Biochemist: The target is an HTH cro/C1-type domain-containing protein, possibly just one domain of it: MKNNAIGSNWKDVRAELFSKEEILESDMRVAIMSELIEARNEKGISQKKLEEMSGVSQPVIARMETGKTSPQLDTVLKVLASLGKTLAVVPLEHEQV

The starting binder is a nanobody, numbered sequentially rather than by an antibody scheme: DVQLVESGGGLVQPGGSLRLSCAASGFTFNIPELGWFRQAPGKEREFIGAINVGLDRTYYAVSEKGRFTISRDNSKNTLYLQMNSLRPEDTAVYYCAADVLSRSSILGREKTYYWGQGTLVTVSS

Co-folded model of the target and the binder:
């Protein structure tokens, strides 16, 4: 169920409290974390198996999947590559909330 | 698919308290923000507040001060709304909402709002 009027009120409050850069960082972190978990679940593998495949320790993988850490880029790329995924740099667009 | 199920509504006396819960299921990791709204009879749906998951920050509508507290339990994918000092004008259907990222957009530019079915809170003697 969608309601644009309610979305606009939410967007206004958000814009008063957070910079565009903060929201972009938050969204990117959530997106990468989500894709990691989804790809791992699609393959039906454990975090321990992913450790074996990627060379990244299982505790690091577990913290990445909680969303509470900011892992180094090389760590993210190693884990994603083991799942057949990677990152790309794309043009920045104006944020719409 | 993301699903949101609210619970905890009911009849409460003025001055009382209630704690509402919103259980999120599906792939909740693609939800950068979770929020609470309410809609009183004959009124438009009103934003109460939200949590930004990626920044771990809670924020509220300017009009909401001091009586309502939003919190989250990451281990249970559950959002809470603690309501204290309830008044008859707080009578409304309370909705949990999610601002969900598209799985096809790594930058999070494509967002979709999802809503629960709502839970009724009635504040009356």
């Amino acid at each position: 169920m969608k309601n644009n009027a309610i979305g606009s009120n939410w967007k206004d409050v958000r814009a008063e409290l957070f910079s565009k850069e903060e929201i972009l960082e938050s969204d990117m972190r959530v997106a990468i974390m989500s894709e990691l978990i989804e790809a791992r679940n699609e393959k039906g593998i454990s975090q321990k198996k992913l450790e074996e495949m990627s060379g990244v320790s299982q505790p690091v993988i577990a913290r990445m999947e909680t969303g509470k850490t900011s892992p180094q880029l090389d760590t993210v790329l190693k884990v994603l590559a083991s799942l057949g995924k990677t990152l790309a740099v794309v043009p920045l667009e104006h944020e719409q909330v | 698919d993301v699903q949101l199920v609210e619970s905890g509504g009911g009849l409460v006396q003025p001055g009382g308290s209630l704690r509402l819960s919103c259980a999120a299921s599906g792939f909740t990791f693609n939800i950068p923000e979770l929020g609470w709204f309410r809609q009183a009879p004959g009124k438009e749906r009103e934003f109460i507040g939200a949590i930004n998951v990626g920044l771990d920050r809670t924020y509220y509508a300017v009009s909401e001060k001091g009586r309502f507290t939003i919190s989250r339990d990451n281990s249970k994918n559950t959002l809470y709304l603690q309501m204290n000092s309830l008044r008859p004008e707080d009578t409304a259907v309370y909705y949990c909402a999610a601002d969900v990222l598209s799985r096809s957009s790594i930058l999070g530019r494509e967002k979709t709002y999802y809503w629960g079915q709502g839970t009724l809170v009635t504040v009356s003697s």

How does it sit?

Structural biologist: All the structures and binding outcomes here are computed, not measured. The binder's Glu33, Phe37, Phe47, Ala50, Tyr59, Asp99 and Tyr113 surround target Trp10, with both acids also pairing with target Arg14. CDR2 lies against target Phe18 and Ser26, CDR1 follows the target helix from Val30 to Ile37, and CDR3 reaches target Asp27 and Val90. Each trial is compared with the parent, meaning the best design so far.

Biochemist: The binder's Ala50 touches target Trp10, and its Leu55 meets target Phe18, Glu22 and Ser26. Does A50V/L55V leave binding unchanged?

Structural biologist: No, predicted binding goes down, so the parent stays. Valine's branching near the backbone may fit poorly, but the variant can't be placed reliably enough for contacts to explain the loss.

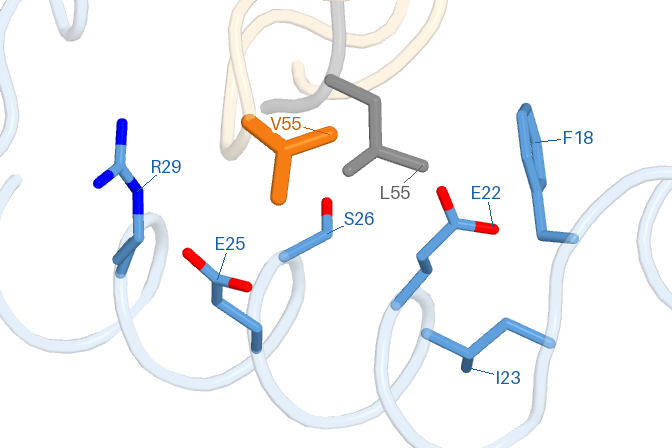
L55V near target Phe18, Glu22 and Ser26, with the old side chain gray, the new one orange and target residues blue. Dashes in these pictures mark polar contacts in a single prediction; some don't hold up in repeat predictions, and the text doesn't count them.

Biochemist: Binder Asn30 only grazes target Val30 and Ser34, while binder Asp99 meets target Trp10 and Arg14. Would N30R/D99E make the binder better?

Structural biologist: Probably, yes, by the prediction, and both mutations carry forward. Arg30 lies against target Ser34 and forms a salt bridge with target Glu38. Glu99 keeps the bridge to target Arg14, though it approaches the negative target Asp27. The added charge pair may help, but neither mutation is isolated.

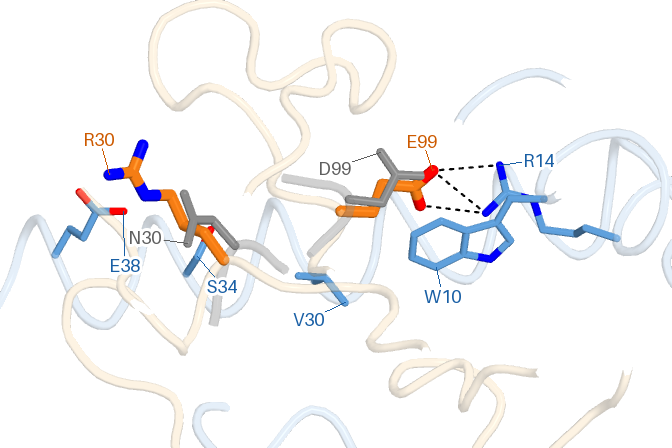
N30R/D99E with target Trp10, Arg14, Ser34 and Glu38.

Biochemist: Binder Leu55 and Arg57 both rest on target Phe18, and the leucine also meets target Ser26. What's the verdict on L55F/R57K?

Structural biologist: Neutral. Predicted binding is about unchanged, so neither is kept. Lys57 preserves the old contact, and Phe55 adds target Glu22 and Glu25, acids that probably offer an aromatic ring little.

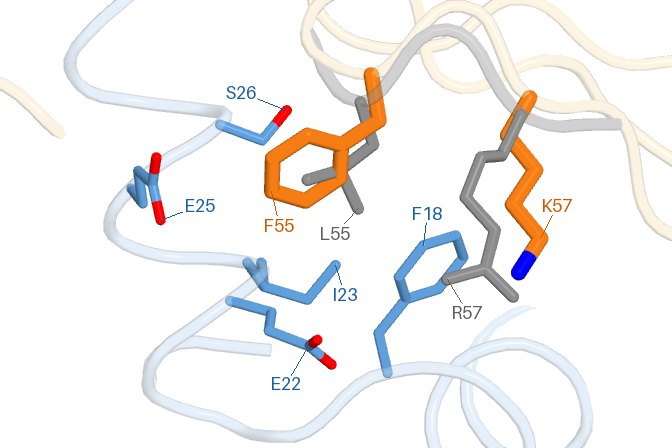
L55F/R57K beside target Phe18, Glu22, Glu25 and Ser26.

Biochemist: Binder Glu33 and Glu99 both pair with target Arg14, and Glu33 hydrogen-bonds to target Trp10. I'm worried E33A/E99Y might wreck binding. Should I be?

Structural biologist: Yes, binding is predicted to worsen. Both new residues touch target Trp10, and Tyr99 hydrogen-bonds to target Asp27, but both salt bridges vanish. The binder shifts, and its Tyr59 also loses a hydrogen bond to that tryptophan. Leaving target Arg14 without these counter-charges is a plausible cost. The glutamates stay.

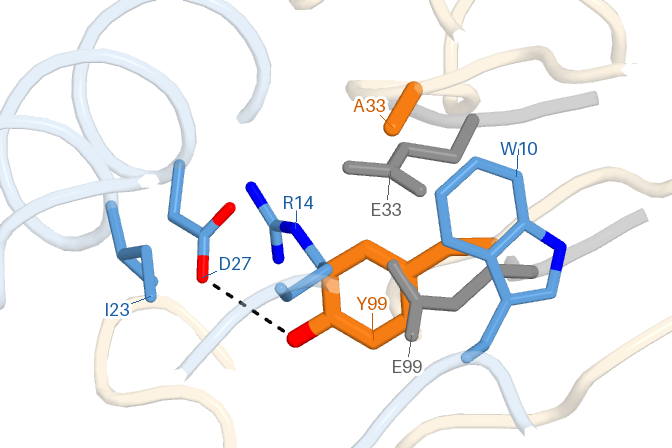
E33A/E99Y around target Trp10, Arg14 and Asp27.

Biochemist: Binder Arg57 leans on target Phe18, and binder Gly108 just brushes target Asp27. Does the R57K/G108D variant retain less affinity than the parent?

Structural biologist: No, it's expected to retain about the same, and the parent stands. Lys57 still meets target Phe18, while Asp108 reaches target Glu93, a fellow acid unlikely to attract it.

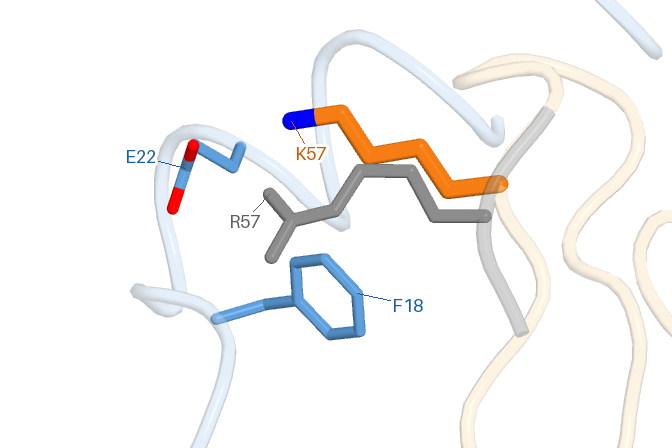
R57K next to target Phe18 and Glu22.

Biochemist: Binder Gly54 makes only glancing contact with target Ser26, Arg29 and Val30. Could G54A give a tighter hold?

Structural biologist: Yes, the modelled hold is tighter, and this becomes the parent. Ala54 settles against target Ser26 and Arg29. Its methyl group probably fills a small gap beside the helix, and may also make the loop less flexible.

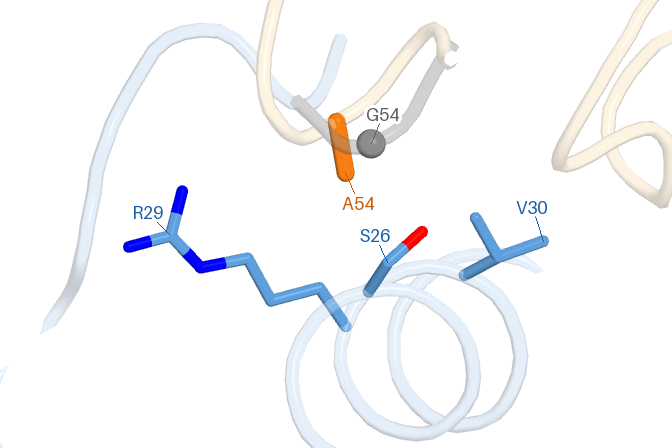
G54A facing target Ser26, Arg29 and Val30.

Biochemist: Binder Glu33 engages target Trp10 and Arg14, while binder Arg103 now pairs with target Glu35, Glu38 and Glu42. Does E33T/R103I leave binding unchanged?

Structural biologist: No, predicted binding falls sharply, and both are dropped. The binder shifts. Thr33 touches target Trp10 and Phe18 without the old hydrogen bond or salt bridge, and Ile103 merely rests against target Glu38. Lost charge pairing at either site could be responsible.

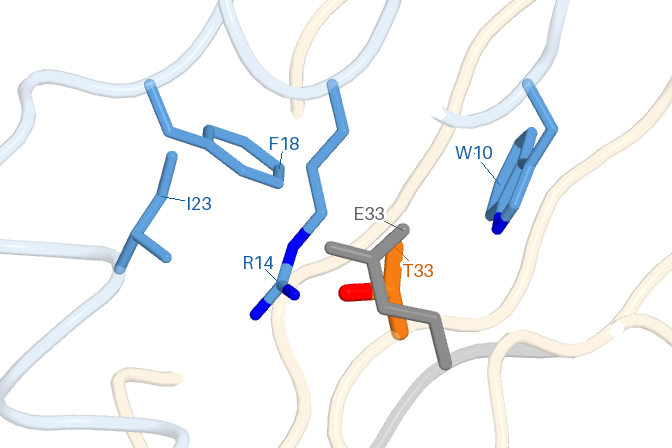
E33T among target Trp10, Arg14, Phe18 and Ile23.

Biochemist: Binder Phe29 lies across target Met33, Ser34, Ile37 and Glu38. Would F29Y make the binder better?

Structural biologist: Probably not; computed binding looks unchanged, so the parent stays. The new hydroxyl hydrogen-bonds to target Glu38, but contact with target Met33 goes, perhaps an even trade.

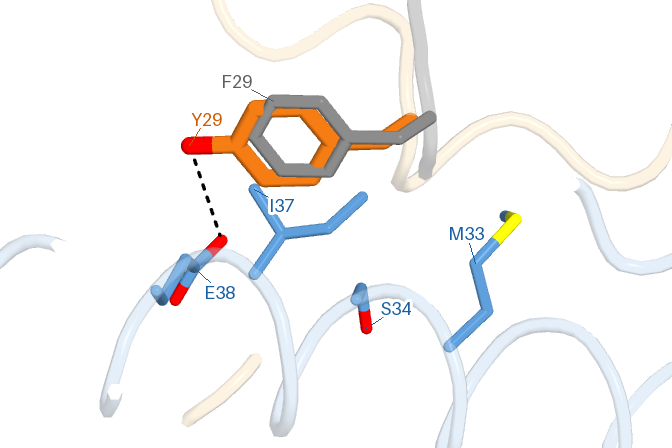
F29Y along target Met33, Ser34, Ile37 and Glu38.

Biochemist: Binder Tyr59 hydrogen-bonds to target Trp10 and nestles among target Val13, Arg14, Leu17 and Phe18. Binder Leu107 touches target Val90. What's the verdict on Y59K/L107Y?

Structural biologist: Unfavourable, with far weaker predicted binding, so neither is kept. Lys59 holds only target Leu17 and Phe18, Tyr107 finds no lasting partner, and binder Glu33 loses its hydrogen bond to target Trp10. A flexible, charged chain probably replaces the ring poorly in this largely hydrophobic patch, though L107Y may contribute.

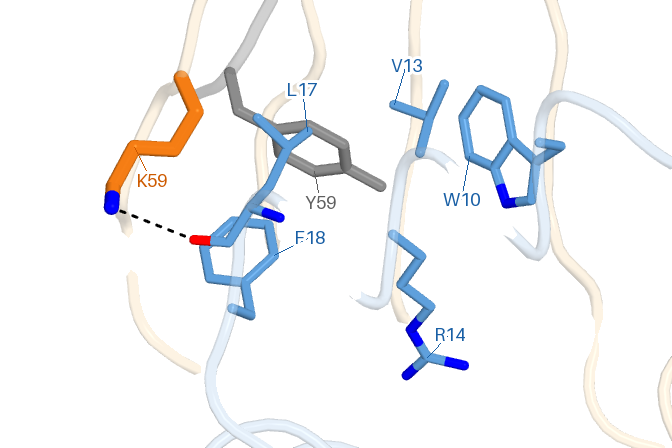
Y59K amid target Trp10, Val13, Arg14, Leu17 and Phe18.

Biochemist: Binder Arg57 now meets target Phe18 and Glu22, and binder Lys111 pairs with target Asp27 near target Arg14. Should I worry about R57K/K111T?

Structural biologist: Yes, binding is predicted to weaken, and the parent remains. Lys57 keeps both contacts, but Thr111 disengages. Since R57K appears in neutral pairs earlier, losing Lys111 is the likelier cause, even though binder Arg109 takes over the bridge to target Asp27.

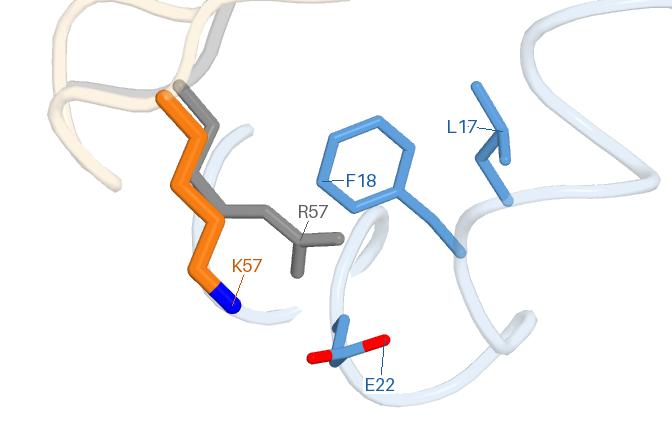
R57K with target Leu17, Phe18 and Glu22.

Biochemist: Binder Leu34 hardly reaches target Trp10, while binder Tyr113 contacts target Trp10 and Lys11. Does L34I/Y113K retain less affinity than the parent?

Structural biologist: No, computed affinity is about the same, and the pair isn't adopted. Ile34 stays peripheral, and Lys113 still lies against target Trp10, suggesting that its long chain can substitute for the ring here.

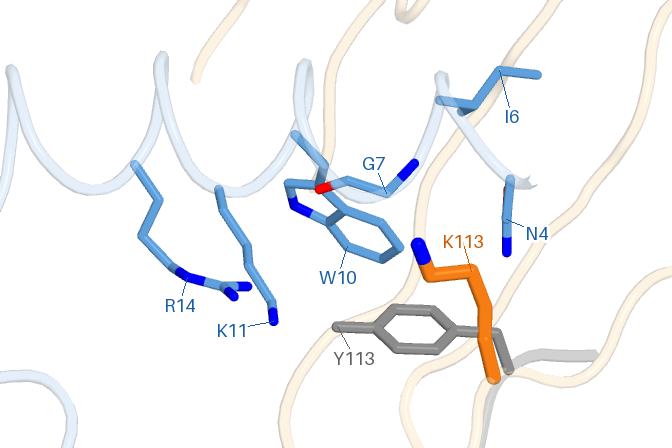
Y113K near target Trp10, Lys11 and Arg14.

Biochemist: Binder Phe29 still covers target Met33, Ser34, Ile37 and Glu38, and binder Pro32 touches target Val30. Could F29Y/P32L give a tighter hold?

Structural biologist: Yes, a tighter hold is predicted, and both join the parent. Tyr29 hydrogen-bonds to target Glu38, Leu32 spans target Asp27 and Val30, and binder Arg30 gains a bridge to target Glu35. F29Y alone is neutral, so leucine's broader contact probably makes the difference, by itself or together with the tyrosine.

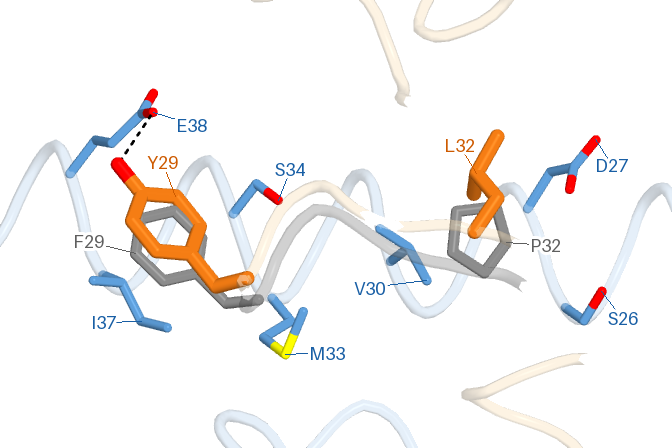
F29Y/P32L along target Asp27, Val30, Ser34, Ile37 and Glu38.

Biochemist: Binder Ala54 sits against target Ser26, and binder Glu99 meets target Trp10 and Arg14. Does A54G/E99R leave binding unchanged?

Structural biologist: No, modelled binding goes down, so the parent holds. Gly54 makes backbone hydrogen bonds to target Ser26 and Arg29. Arg99 pairs with target Asp27 but puts positive charge beside target Arg14. That repulsion and the missing methyl group may both matter.

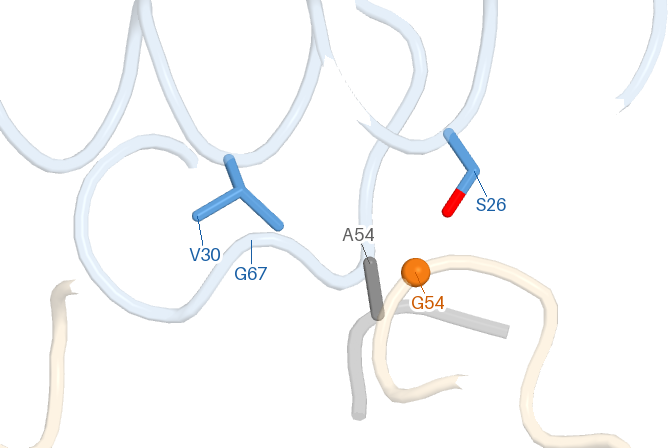
A54G beside target Ser26, Val30 and Gly67.

Biochemist: Binder Arg30 touches target Ser34 and bridges to target Glu35 and Glu38, while binder Gly108 skims target Ala31. Would R30K/G108D make the binder better?

Structural biologist: Probably not; predicted binding looks unchanged, and neither carries forward. Lys30 keeps the bridge to target Glu38, which may be enough, and Asp108 makes no consistent contact.

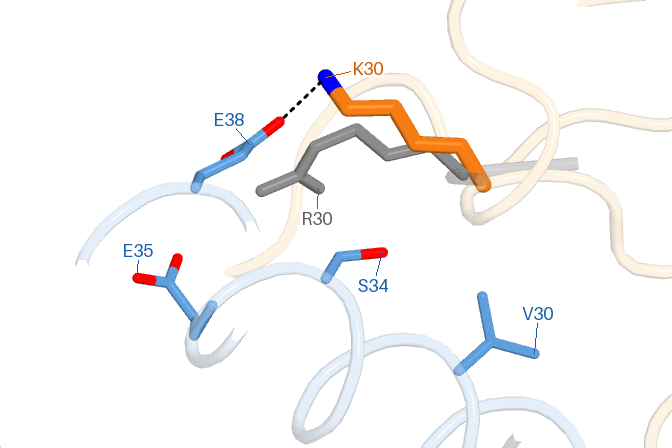
R30K facing target Ser34, Glu35 and Glu38.

Biochemist: In this parent, binder Arg103 only brushes target Glu38. What's the verdict on R103S?

Structural biologist: Neutral. Computed binding is much the same, and the parent stays. Ser103 has no settled partner, but the arginine apparently has little left to lose in this design.

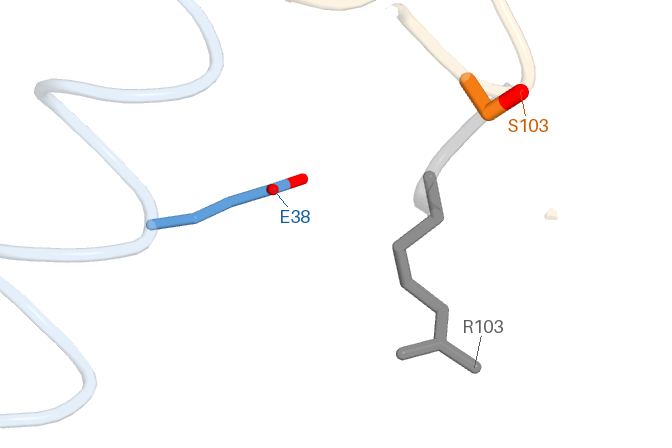
R103S near target Glu38.

Biochemist: Binder Tyr59 still contacts target Trp10, Val13, Arg14, Leu17 and Phe18, and binder Lys111 pairs with target Asp27. Does Y59M/K111R retain less affinity than the parent?

Structural biologist: Yes, it's predicted to retain less and is set aside. Arg111 preserves the salt bridge, whereas Met59 loses target Trp10 and Leu17. That points toward position 59, where hydrophobicity alone seems not to replace a ring and hydroxyl.

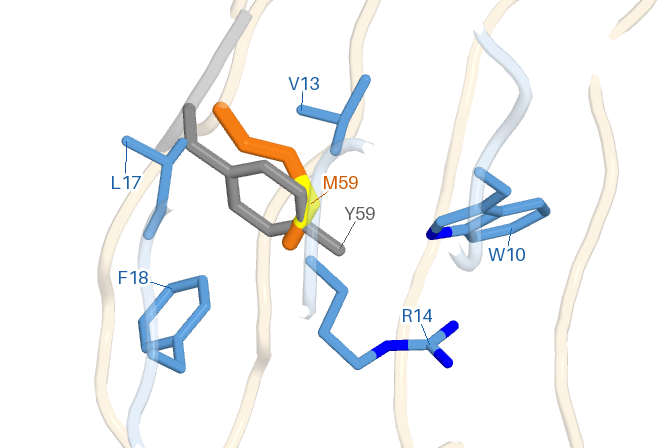
Y59M among target Trp10, Val13, Arg14, Leu17 and Phe18.

Biochemist: Binder Tyr29 covers target Ser34, Ile37 and Glu38, and binder Tyr113 flanks target Trp10. Could Y29S/Y113E give a tighter hold?

Structural biologist: No, a looser hold is expected, so the tyrosines stay. Ser29 still hydrogen-bonds to target Glu38 but loses target Ile37. Glu113 touches target Trp10 and bonds to its backbone, while binder Leu55 and Arg57 leave target Phe18. Reduced hydrophobic contact could explain it, with either mutation responsible.

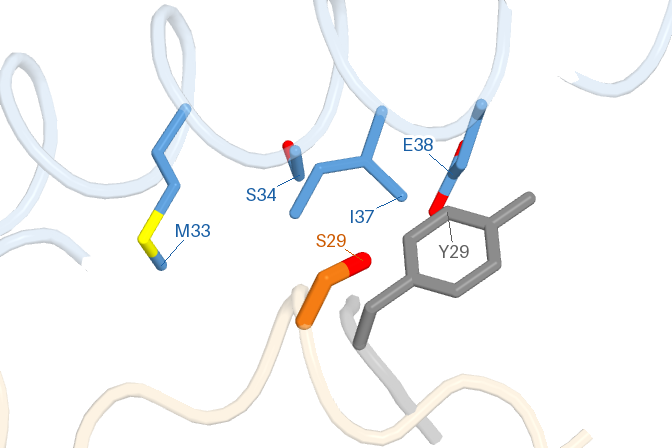
Y29S beside target Ser34, Ile37 and Glu38.

Biochemist: Binder Glu99 and Tyr113 both touch target Trp10, and the glutamate pairs with target Arg14. I'm worried E99R/Y113D might wreck binding. Should I be?

Structural biologist: Yes, predicted binding worsens, and neither is kept. Both new residues still meet target Trp10, but Arg99 replaces the salt bridge with a like charge beside target Arg14. Repulsion is again plausible, although Asp113 may share the blame.

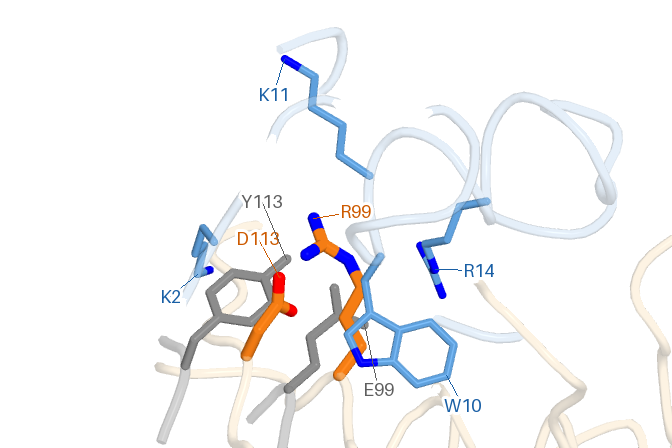
E99R/Y113D around target Trp10, Lys11 and Arg14.

Biochemist: Binder Ala50 abuts target Trp10, and binder Asn52 hydrogen-bonds to target Ser26. Does A50M/N52L leave binding unchanged?

Structural biologist: No, computed binding goes down, leaving the parent in place. Met50 adds target Leu17 and Phe18, and Leu52 touches target Phe18, Glu22 and Ser26 without the hydrogen bond. The binder shifts, and its Phe47 leaves target Trp10, so the extra bulk may be crowding a close fit.

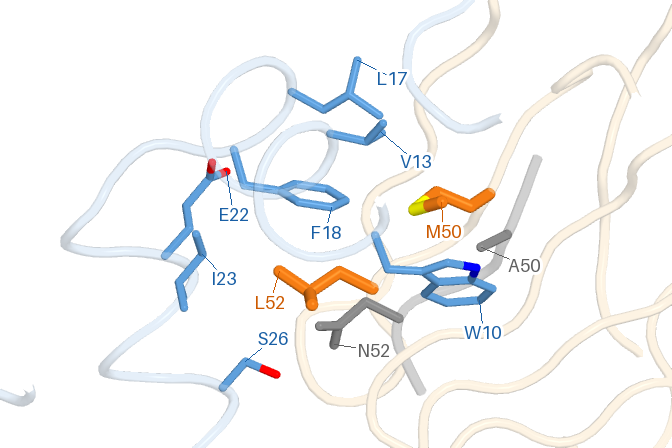
A50M/N52L with target Trp10, Leu17, Phe18, Glu22 and Ser26.

Biochemist: Which design comes out best overall?

Structural biologist: The one carrying F29Y/N30R/P32L/G54A/D99E. It's predicted to bind far better than the start, with moderate confidence in the modelled interface. Its sequence is: DVQLVESGGGLVQPGGSLRLSCAASGFTYRILELGWFRQAPGKEREFIGAINVALDRTYYAVSEKGRFTISRDNSKNTLYLQMNSLRPEDTAVYYCAAEVLSRSSILGREKTYYWGQGTLVTVSS

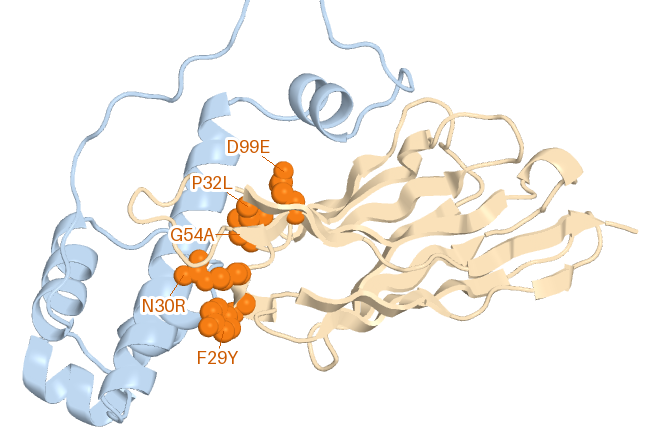
The whole final complex, with the target pale blue, the binder pale orange and side chains that differ from the start as orange spheres.

Biochemist: So what does this target want from a binder?

Structural biologist: The predictions favour enclosing target Trp10 and offering negative charge to target Arg14, through binder Tyr59, Glu33 and Glu99. Nearby, they favour compact binder residues: alanine at 50, a hydrogen-bonding asparagine at 52, and alanine over glycine at 54, the only gain shown by a lone mutation.

Along the target helix from Asp27 to Glu38, they favour a binder with an aromatic ring at 29, leucine at 32, and positive side chains at 30 and 111 to meet the target's acids. Binder positions 57 and 108 seem tolerant of the changes tried, as does 103 in the final design.

Most mutations come in pairs, so individual blame is uncertain. Still, the predictions argue against replacing the binder's Tyr59, removing its acids at 33 and 99, placing an acid at 113, enlarging 50, or setting an arginine at 99 against target Arg14.